# Tuning a minibinder against an AraC-family regulator

The target was an AraC-family transcriptional regulator from Bacteroidales, possibly just one domain of the full protein. Its binding site was mostly helical, mixing leucines and aromatic side chains with polar and charged ones.

Target sequence: MNKSNHIRTDEESRRQSEGYTGLLAFKLAQTGRRYNREVVRSILRSILFDYLELMTVVVPTGETSVEGQRKVLFQQFLELLSMRHVKHQPVDTYAQELCVSPGYLTKVSKDLSGKTAMKWIREYTEQDVRYCLTNSDRSVKEICKDLGFPELSFFSKFCRRALGCSPTAYRKKAKASRGQIPNV

Starting 71-residue minibinder: MYKYIANHLYLIVQIDKEYPDLVDFSDDLTVYTILKALEENGLVKDFSPEDREKVEEALDYAKERIKEFAR

Predicted complex (target, then binder):
């Protein structure tokens, strides 16, 4: 087909860039919305995947090397973990989706990052818990359900291990710090 | 084209600095990967000095966030 479309690529890129920037700014300014973090993160990831796709054209891949394949696997694990709504699942679940053994996934994760696959799963889950407890008015029970914990007892145990206290105590401390209006 | 990519990656870095818990390790790794590819393939050589500074700042930030991965 003719190459006139390439002449307009810079203008199209500018228009797309302005659209993404505007949408991000609008969503970042919103407060008190239940799913705003997920919306902002989805926009960010859309941008990142668009640009990763472009990079496959520009950068020759070394994906055939063993070291390159291990880095791709680990990156795919983190992408899967980042995108999954309910993150707190066994290593086996993630390994099966990536078509590798749990032992191999853990070895690769440890070798490349110093952290086991289980450690990564826990840390991503902890980030979601901290965010939900701090940045929403949802009940502890609603957060527990949303993050996929089968019972409040399991959620409480996770929070005590990860946060050092109960989810209720963590929320009270975090929101007290934000909501305090000091007197002179 | 590449300057718009770099400017967006710089924006994501600014978001990470200002809004904890929105940008995770996987996002920072991706930012680093893209910026490094742009730099290593000479795709930023024609950027303005201002845009080059943004690339350098974003790259340094992302590198620090993922430095344990590079061990």
């Amino acid at each position: 087909m003719n190459k006139s479309n390439h002449i307009r690529t810079d203008e199209e890129s500018r228009r797309q860039s302005e659209g993404y920037t505007g949408l991000l700014a609008f969503k970042l300014a919103q407060t008190g919305r239940r799913y705003n973090r997920e919306v902002v993160r989805s926009i960010l990831r859309s941008i990142l995947f668009d640009y990763l796709e472009l990079m496959t054209v520009v950068v020759p891949t070394g994906e055939t090397s063993v070291e390159g394949q291990r880095k791709v696997l680990f990156q795919q694990f983190l992408e899967l973990l980042s995108m999954r709504h309910v993150k707190h699942q066994p290593v086996d679940t993630y390994a099966q989706e990536l078509c590798v053994s749990p032992g191999y996934l853990t070895k690769v994760s440890k070798d490349l990052s110093g952290k086991t696959a289980m450690k990564w799963i826990r840390e991503y889950t902890e980030q979601d818990v901290r965010y939900c407890l701090t940045n929403s008015d949802r009940s502890v029970k609603e957060i527990c359900k949303d993050l996929g914990f089968p019972e409040l007892s399991f959620f409480s145990k996770f929070c005590r291990r990860a946060l050092g206290c109960s989810p209720t105590a963590y929320r009270k401390k975090a929101k007290a710090s934000r909501g305090q209006i000091p007197n002179v | 084209m590449y300057k718009y990519i770099a400017n967006h990656l710089y924006l994501i870095v600014q978001i990470d600095k200002e809004y904890p818990d929105l940008v995770d390790f996987s996002d920072d790794l991706t930012v680093y990967t893209i910026l490094k590819a742009l730099e290593e393939n000479g795709l930023v050589k024609d950027f303005s000095p201002e845009d080059r500074e943004k690339v350098e700042e974003a790259l340094d930030y992302a590198k620090e966030r993922i430095k344990e991965f590079a061990r």

Every structure and outcome here was computed, and none was measured in an assay. Each trial mutated the parent sequence, the best design up to that point. Binder residues are spelled out (isoleucine 5), while three-letter names (Leu54) always belong to the target.

## Trial 1: Positions 2 and 8

The opening mutations were tyrosine 2 to phenylalanine and histidine 8 to asparagine, both in the first helix. The tyrosine had touched Val58, while the histidine lay against Tyr20 and Ile47 and hydrogen-bonded to Thr21, Tyr51 and the Ser17 backbone.

The pair yielded a binder predicted to grip more firmly, and it became the parent sequence. Phenylalanine still met Val58. Asparagine kept the histidine's hydrogen bonds and added one to the Ser17 side chain, so a compact amide may suit this polar patch, though neither mutation was tested alone.

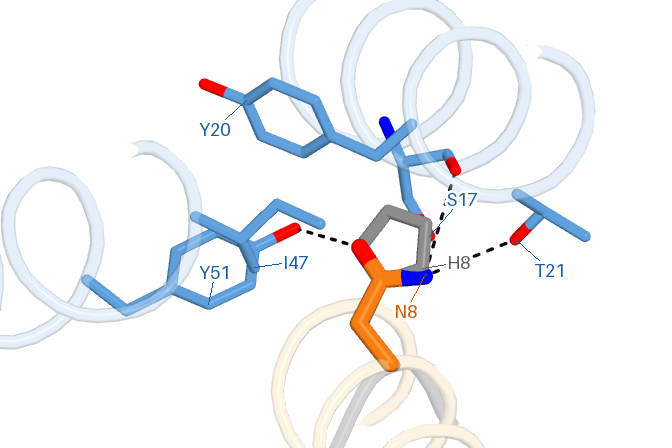
Histidine 8 (gray) to asparagine (orange), with the target's Ser17, Tyr20, Thr21, Ile47 and Tyr51 in blue. The close-ups each come from a single predicted structure, whose polar contacts are dashed; the description keeps to bonds found in a majority of the models.

## Trial 2: Positions 19 and 30

Tyrosine 19 to arginine changed a loop residue resting on Leu28. Threonine 30 to serine changed a second-helix residue that touched Leu48 and Leu52 and hydrogen-bonded to Gln75.

With both, the binder was predicted to hold far less firmly. No reliable pose emerged, so lost nonpolar contact with the leucines was only a possible explanation.

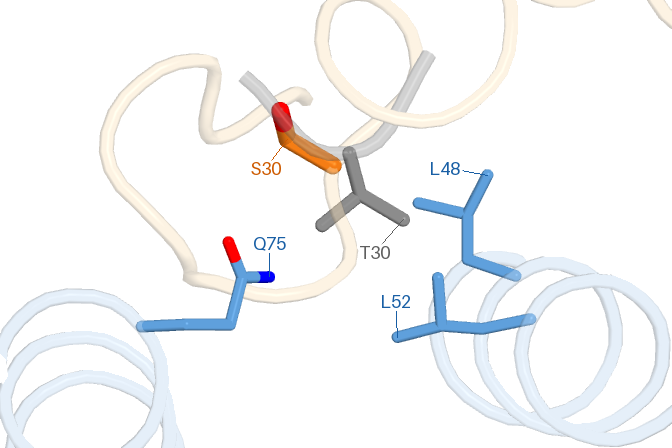
Threonine 30 to serine, overlaid on the parent's pose beside Leu48, Leu52 and Gln75.

## Trial 3: Positions 19 and 34

Tyrosine 19 to asparagine, beside Leu28, came with isoleucine 34 to tyrosine, where the second helix met Tyr51, Leu52 and Met55.

Together they severely impaired predicted binding. The variant could not be placed with confidence, although a bulky ring might have crowded the isoleucine's niche.

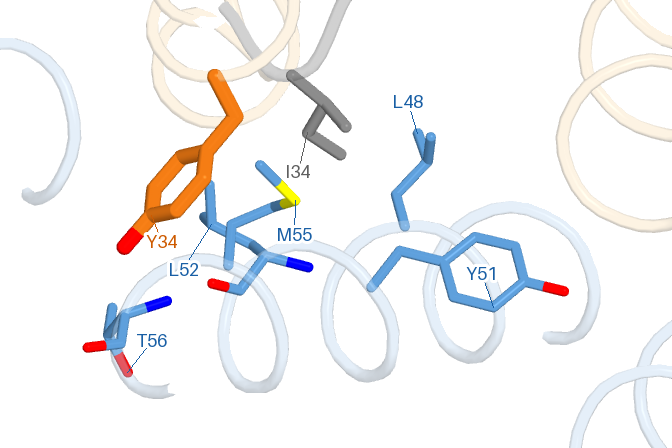
Isoleucine 34 to tyrosine, overlaid on the parent's pose near Tyr51, Leu52 and Met55.

## Trial 4: Positions 27 and 40

Aspartate 27 to serine and glutamate 40 to arginine both altered the second helix. The aspartate had touched Leu48 and formed a salt bridge with Arg45, whereas the glutamate had no lasting target contact.

The pair merited a look because it improved predicted binding, and both mutations were carried forward. Serine only grazed Leu48 and arginine found no steady partner, but aspartate 21 gained contact with Gln127 and Arg130, and leucine 9 with Tyr51. The benefit may have been indirect.

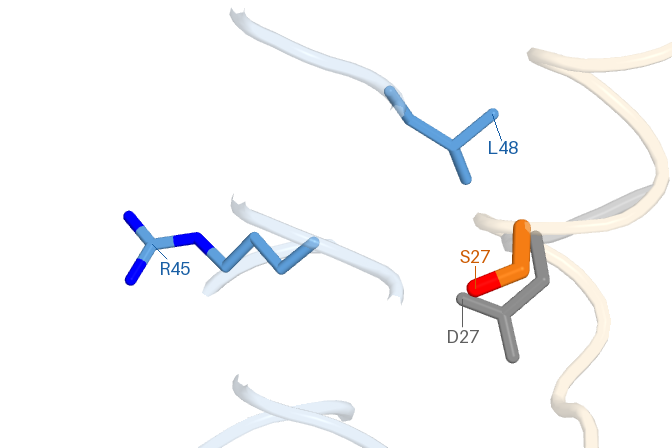
Aspartate 27 to serine, with Arg45 and Leu48.

## Trial 5: Positions 4 and 19

Tyrosine 4 to methionine replaced a first-helix ring lying along Ser13, Arg14 and Ser17. Tyrosine 19 to phenylalanine removed a hydroxyl from the ring on Leu28.

For this variant, predicted affinity fell sharply. Phenylalanine still reached Leu28, while methionine kept Ser13 but lost Arg14 and Ser17. That suggested position 4 as the cause, without proving it.

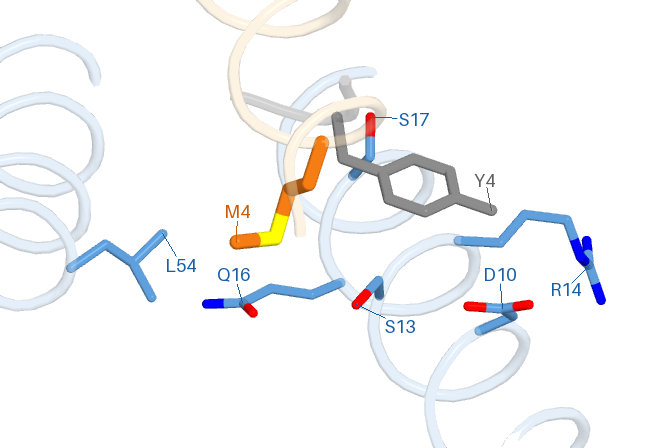
Tyrosine 4 to methionine, near Ser13, Arg14 and Ser17.

## Trial 6: Positions 19 and 71

Tyrosine 19 to aspartate replaced the ring on Leu28, and arginine 71 to glutamine changed the last residue, which had no steady partner.

The result was a far weaker modelled grip. Aspartate left Leu28 and merely brushed Tyr131, while glutamine skimmed Lys115. A short, charged side chain was probably a poor match for the leucine.

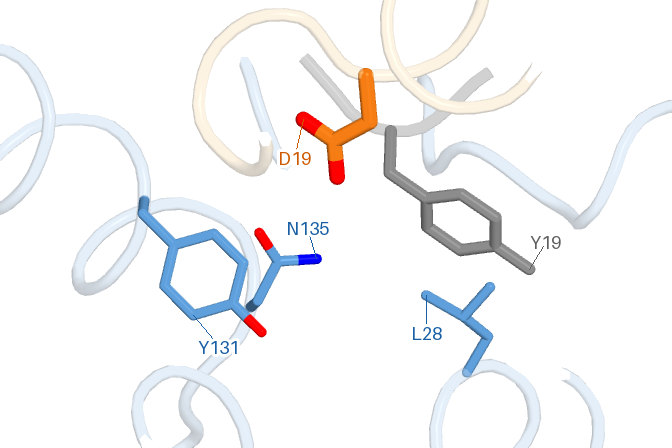
Tyrosine 19 to aspartate, with Leu28, Tyr131 and Asn135.

## Trial 7: Positions 26 and 38

Next came serine 26 to glutamate and leucine 38 to methionine, in the second helix. The serine had touched Leu78 and hydrogen-bonded through its backbone to Tyr124, and the leucine had rested on Met55.

With these mutations, the modelled binder held less firmly. Methionine kept Met55, while glutamate traded the serine's contacts for an Arg45 salt bridge and a hydrogen bond to the Glu79 backbone. The new bonds may not have repaid that loss.

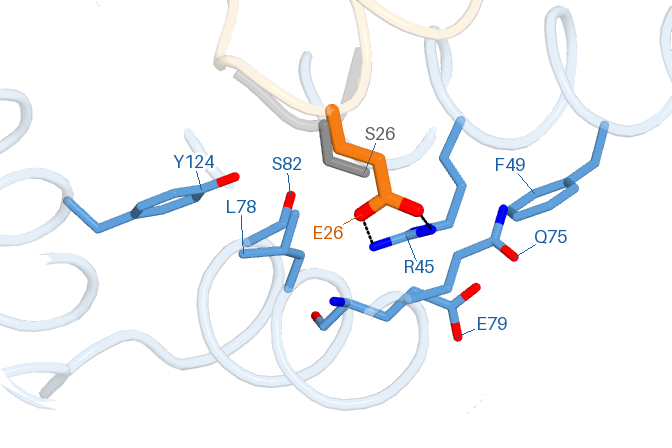
Serine 26 to glutamate, near Arg45, Leu78, Glu79 and Tyr124.

## Trial 8: Positions 21 and 30

Aspartate 21 to glutamate lengthened a loop residue that lay against Gln127 and Tyr131, salt-bridged to Arg130 and bonded through its backbone to Arg41. Threonine 30 to tyrosine enlarged the side chain on Leu48 and Leu52.

Introducing both greatly impaired computed binding. Tyrosine added contacts with Phe49 and Glu79, but glutamate lost the salt bridge and hardly reached the target, which plausibly outweighed them.

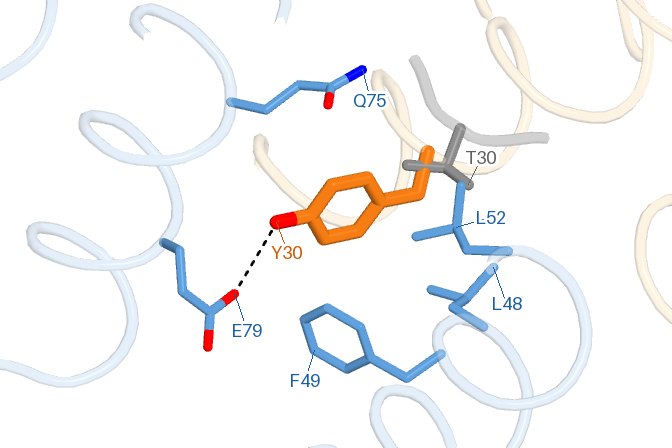
Threonine 30 to tyrosine, among Leu48, Phe49, Leu52, Gln75 and Glu79.

## Trial 9: Position 21

Aspartate 21 to glutamine, made alone, gave Arg130's salt-bridge partner a longer, neutral side chain.

This was instructive because predicted binding worsened greatly. Glutamine retained Arg41 and Tyr131 but lost Gln127 and Arg130. Since glutamate had also missed the salt bridge, both charge and short reach appeared to matter.

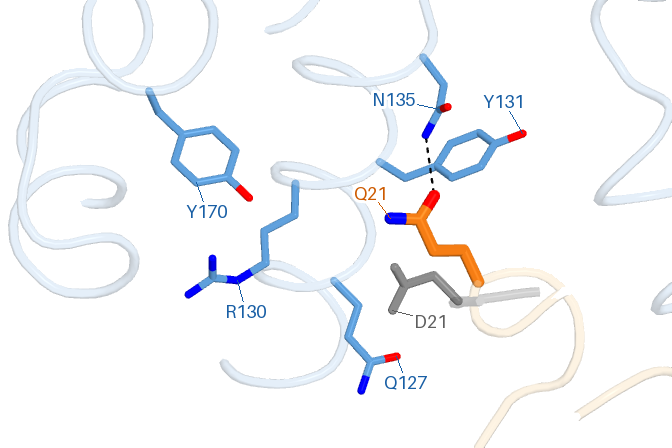
Aspartate 21 to glutamine, near Gln127, Arg130 and Tyr131.

## Trial 10: Positions 5 and 70

Isoleucine 5 to valine trimmed a first-helix residue touching Tyr51 and Leu54. Alanine 70 to isoleucine enlarged a tail residue without steady contacts.

Predicted affinity stayed about level, and the parent sequence was kept. Valine held Tyr51 but lost Leu54, suggesting some tolerance there, and position 70 remained unengaged.

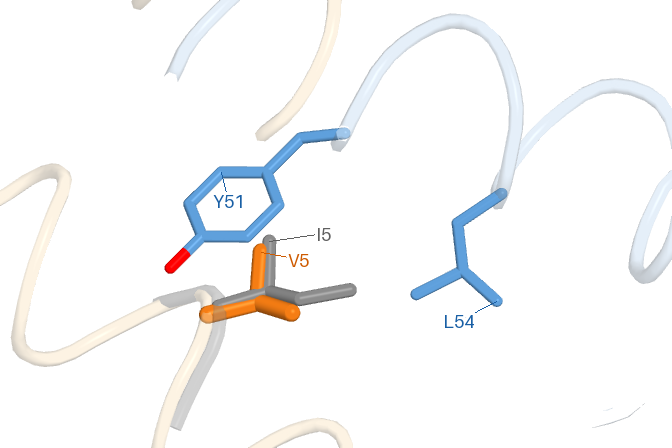
Isoleucine 5 to valine, with Tyr51 and Leu54.

## Trial 11: Positions 4 and 27

Tyrosine 4 to glutamine removed the ring along Ser13, Arg14 and Ser17, while serine 27 to aspartate restored the original residue near Leu48.

They produced a binder expected to grip far less firmly. Glutamine engaged only Arg14. The restored aspartate paired with Arg45 again, but aspartate 21 lost its salt bridge to Arg130. Either mutation could have been responsible.

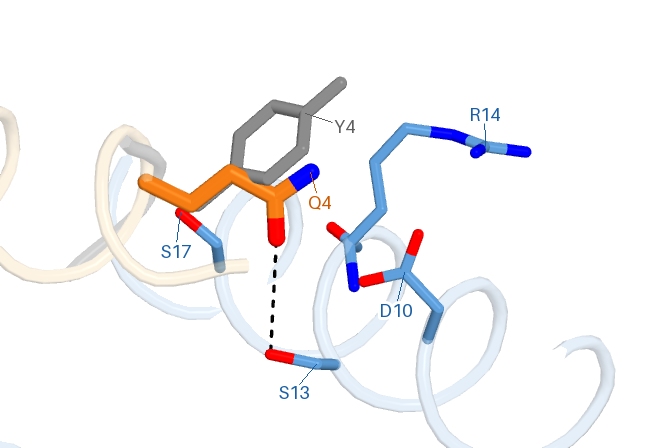
Tyrosine 4 to glutamine, with Asp10, Ser13, Arg14 and Ser17.

## Trial 12: Positions 11 and 25

Leucine 11 to aspartate changed a first-helix contact with Thr21. Phenylalanine 25 to tyrosine altered a second-helix ring nestled against Leu78, Trp120 and Tyr124.

With both, the predicted hold weakened. Aspartate hydrogen-bonded to Thr21, and tyrosine kept Leu78 and Trp120 but lost Tyr124. Polar groups must shed water to enter an interface, which may have been costly at either position.

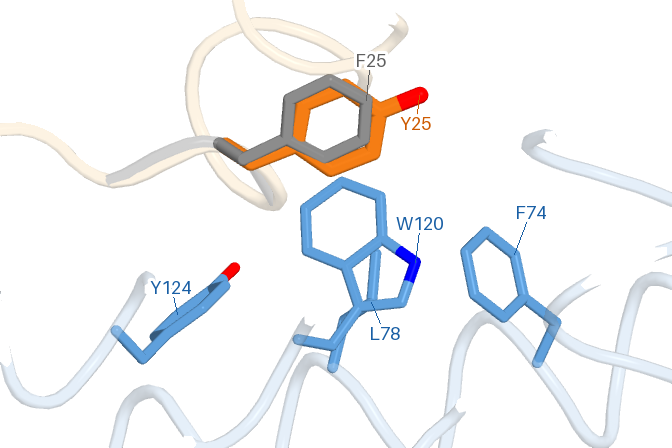
Phenylalanine 25 to tyrosine, among Phe74, Leu78, Trp120 and Tyr124.

## Trial 13: Positions 1 and 24

Methionine 1 to lysine changed the first residue, which touched Leu54 and bonded through its backbone to Asp10. Aspartate 24 to glutamine changed a loop residue hydrogen-bonded to Ser82 and Tyr124.

In this binder, the pair badly impaired predicted binding. Without a trustworthy pose, contacts could not explain why.

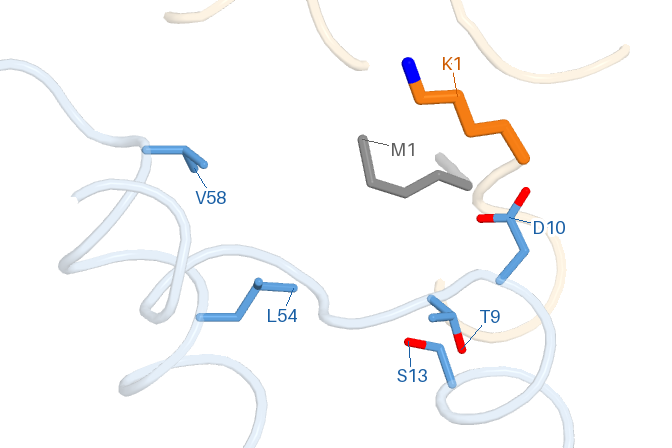
Methionine 1 to lysine, near Asp10, Ser13 and Leu54.

## Trial 14: Position 71

Arginine 71 to methionine removed a positive charge from the terminal residue, which had no persistent target contact.

It deserved attention because it improved predicted binding, and it joined the parent sequence. Methionine made no steady contact either. Elsewhere, tyrosine 4 and asparagine 8 regained hydrogen bonds to Ser17, and the asparagine also to Thr21, but the contacts did not reveal how the tail helped.

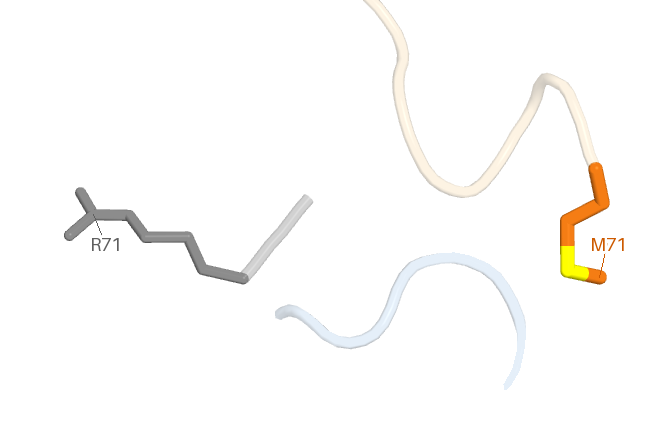
Arginine 71 to methionine, with the earlier binder overlaid on the new pose and no target residue close enough to draw.

## Trial 15: Positions 19 and 68

Tyrosine 19 to aspartate again replaced the ring on Leu28, now alongside glutamate 68 to alanine, at a tail position that grazed Ser113.

Computed affinity fell steeply. Neither new residue kept a steady contact, and aspartate 21 lost its packing against Gln127 and Arg130. The resemblance to trial 6 pointed toward position 19.

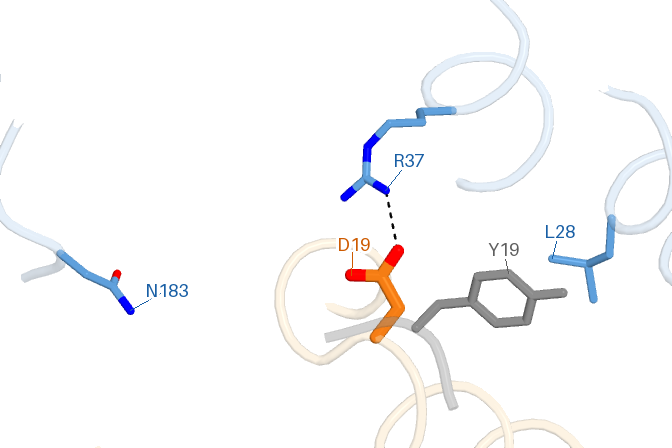
Tyrosine 19 to aspartate, with Leu28, Arg37 and Asn183.

## Trial 16: Positions 8 and 20

Asparagine 8 to glycine removed the amide bonded to Ser17, Thr21 and Tyr51. Proline 20 to glycine changed a loop residue lightly touching Tyr131, Asn135 and Arg178.

The pair yielded a far weaker predicted grip. Glycine 8 only brushed Tyr51, while the backbone of glycine 20 bonded to Gln127. The lost hydrogen bonds and glycine's flexibility could both have contributed.

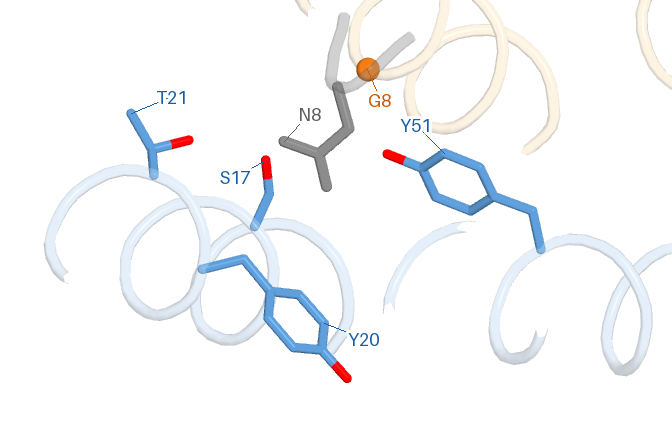
Asparagine 8 to glycine, with Ser17, Tyr20, Thr21 and Tyr51.

## What this target wants from a binder

The best design came from trial 14 and was predicted to bind far better than the start. It carried tyrosine 2 to phenylalanine, histidine 8 to asparagine, aspartate 27 to serine, glutamate 40 to arginine and arginine 71 to methionine.

Final sequence: MFKYIANNLYLIVQIDKEYPDLVDFSSDLTVYTILKALERNGLVKDFSPEDREKVEEALDYAKERIKEFAM

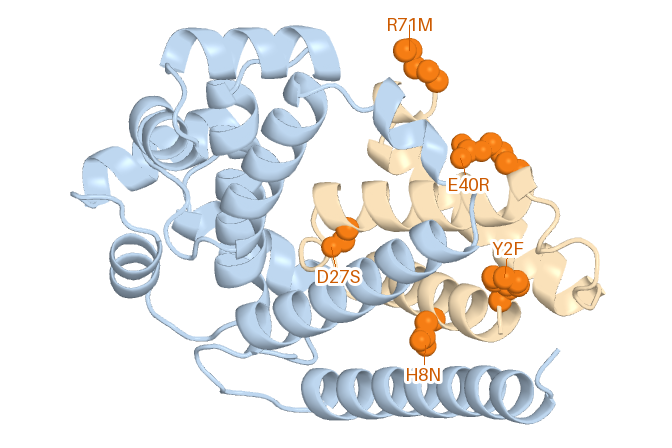
The final complex, with the target pale blue, the binder pale orange and side chains that differ from the start as orange spheres.

In the first helix, the predictions favored tyrosine 4 along Ser13 and Arg14, and a compact hydrogen-bonding side chain at position 8. In the loop, they favored aspartate 21 facing Arg130, the one contact position tested alone, and tyrosine 19 on Leu28, although its replacements always came with another mutation.

In the second helix, they favored phenylalanine 25 against Leu78, Trp120 and Tyr124, small serines at positions 26 and 27, and branched threonine 30 and isoleucine 34 around Leu52. Isoleucines 12 and 15 and phenylalanine 69 supplied further nonpolar contacts but were never varied. At position 71, methionine was preferred to arginine for reasons that remained unclear.

The predictions argued against replacing tyrosine 4 or 19, lengthening aspartate 21, or introducing glycines at positions 8 and 20 together. They also discouraged chasing a salt bridge to Arg45, since both variants that gained one were predicted to bind less well.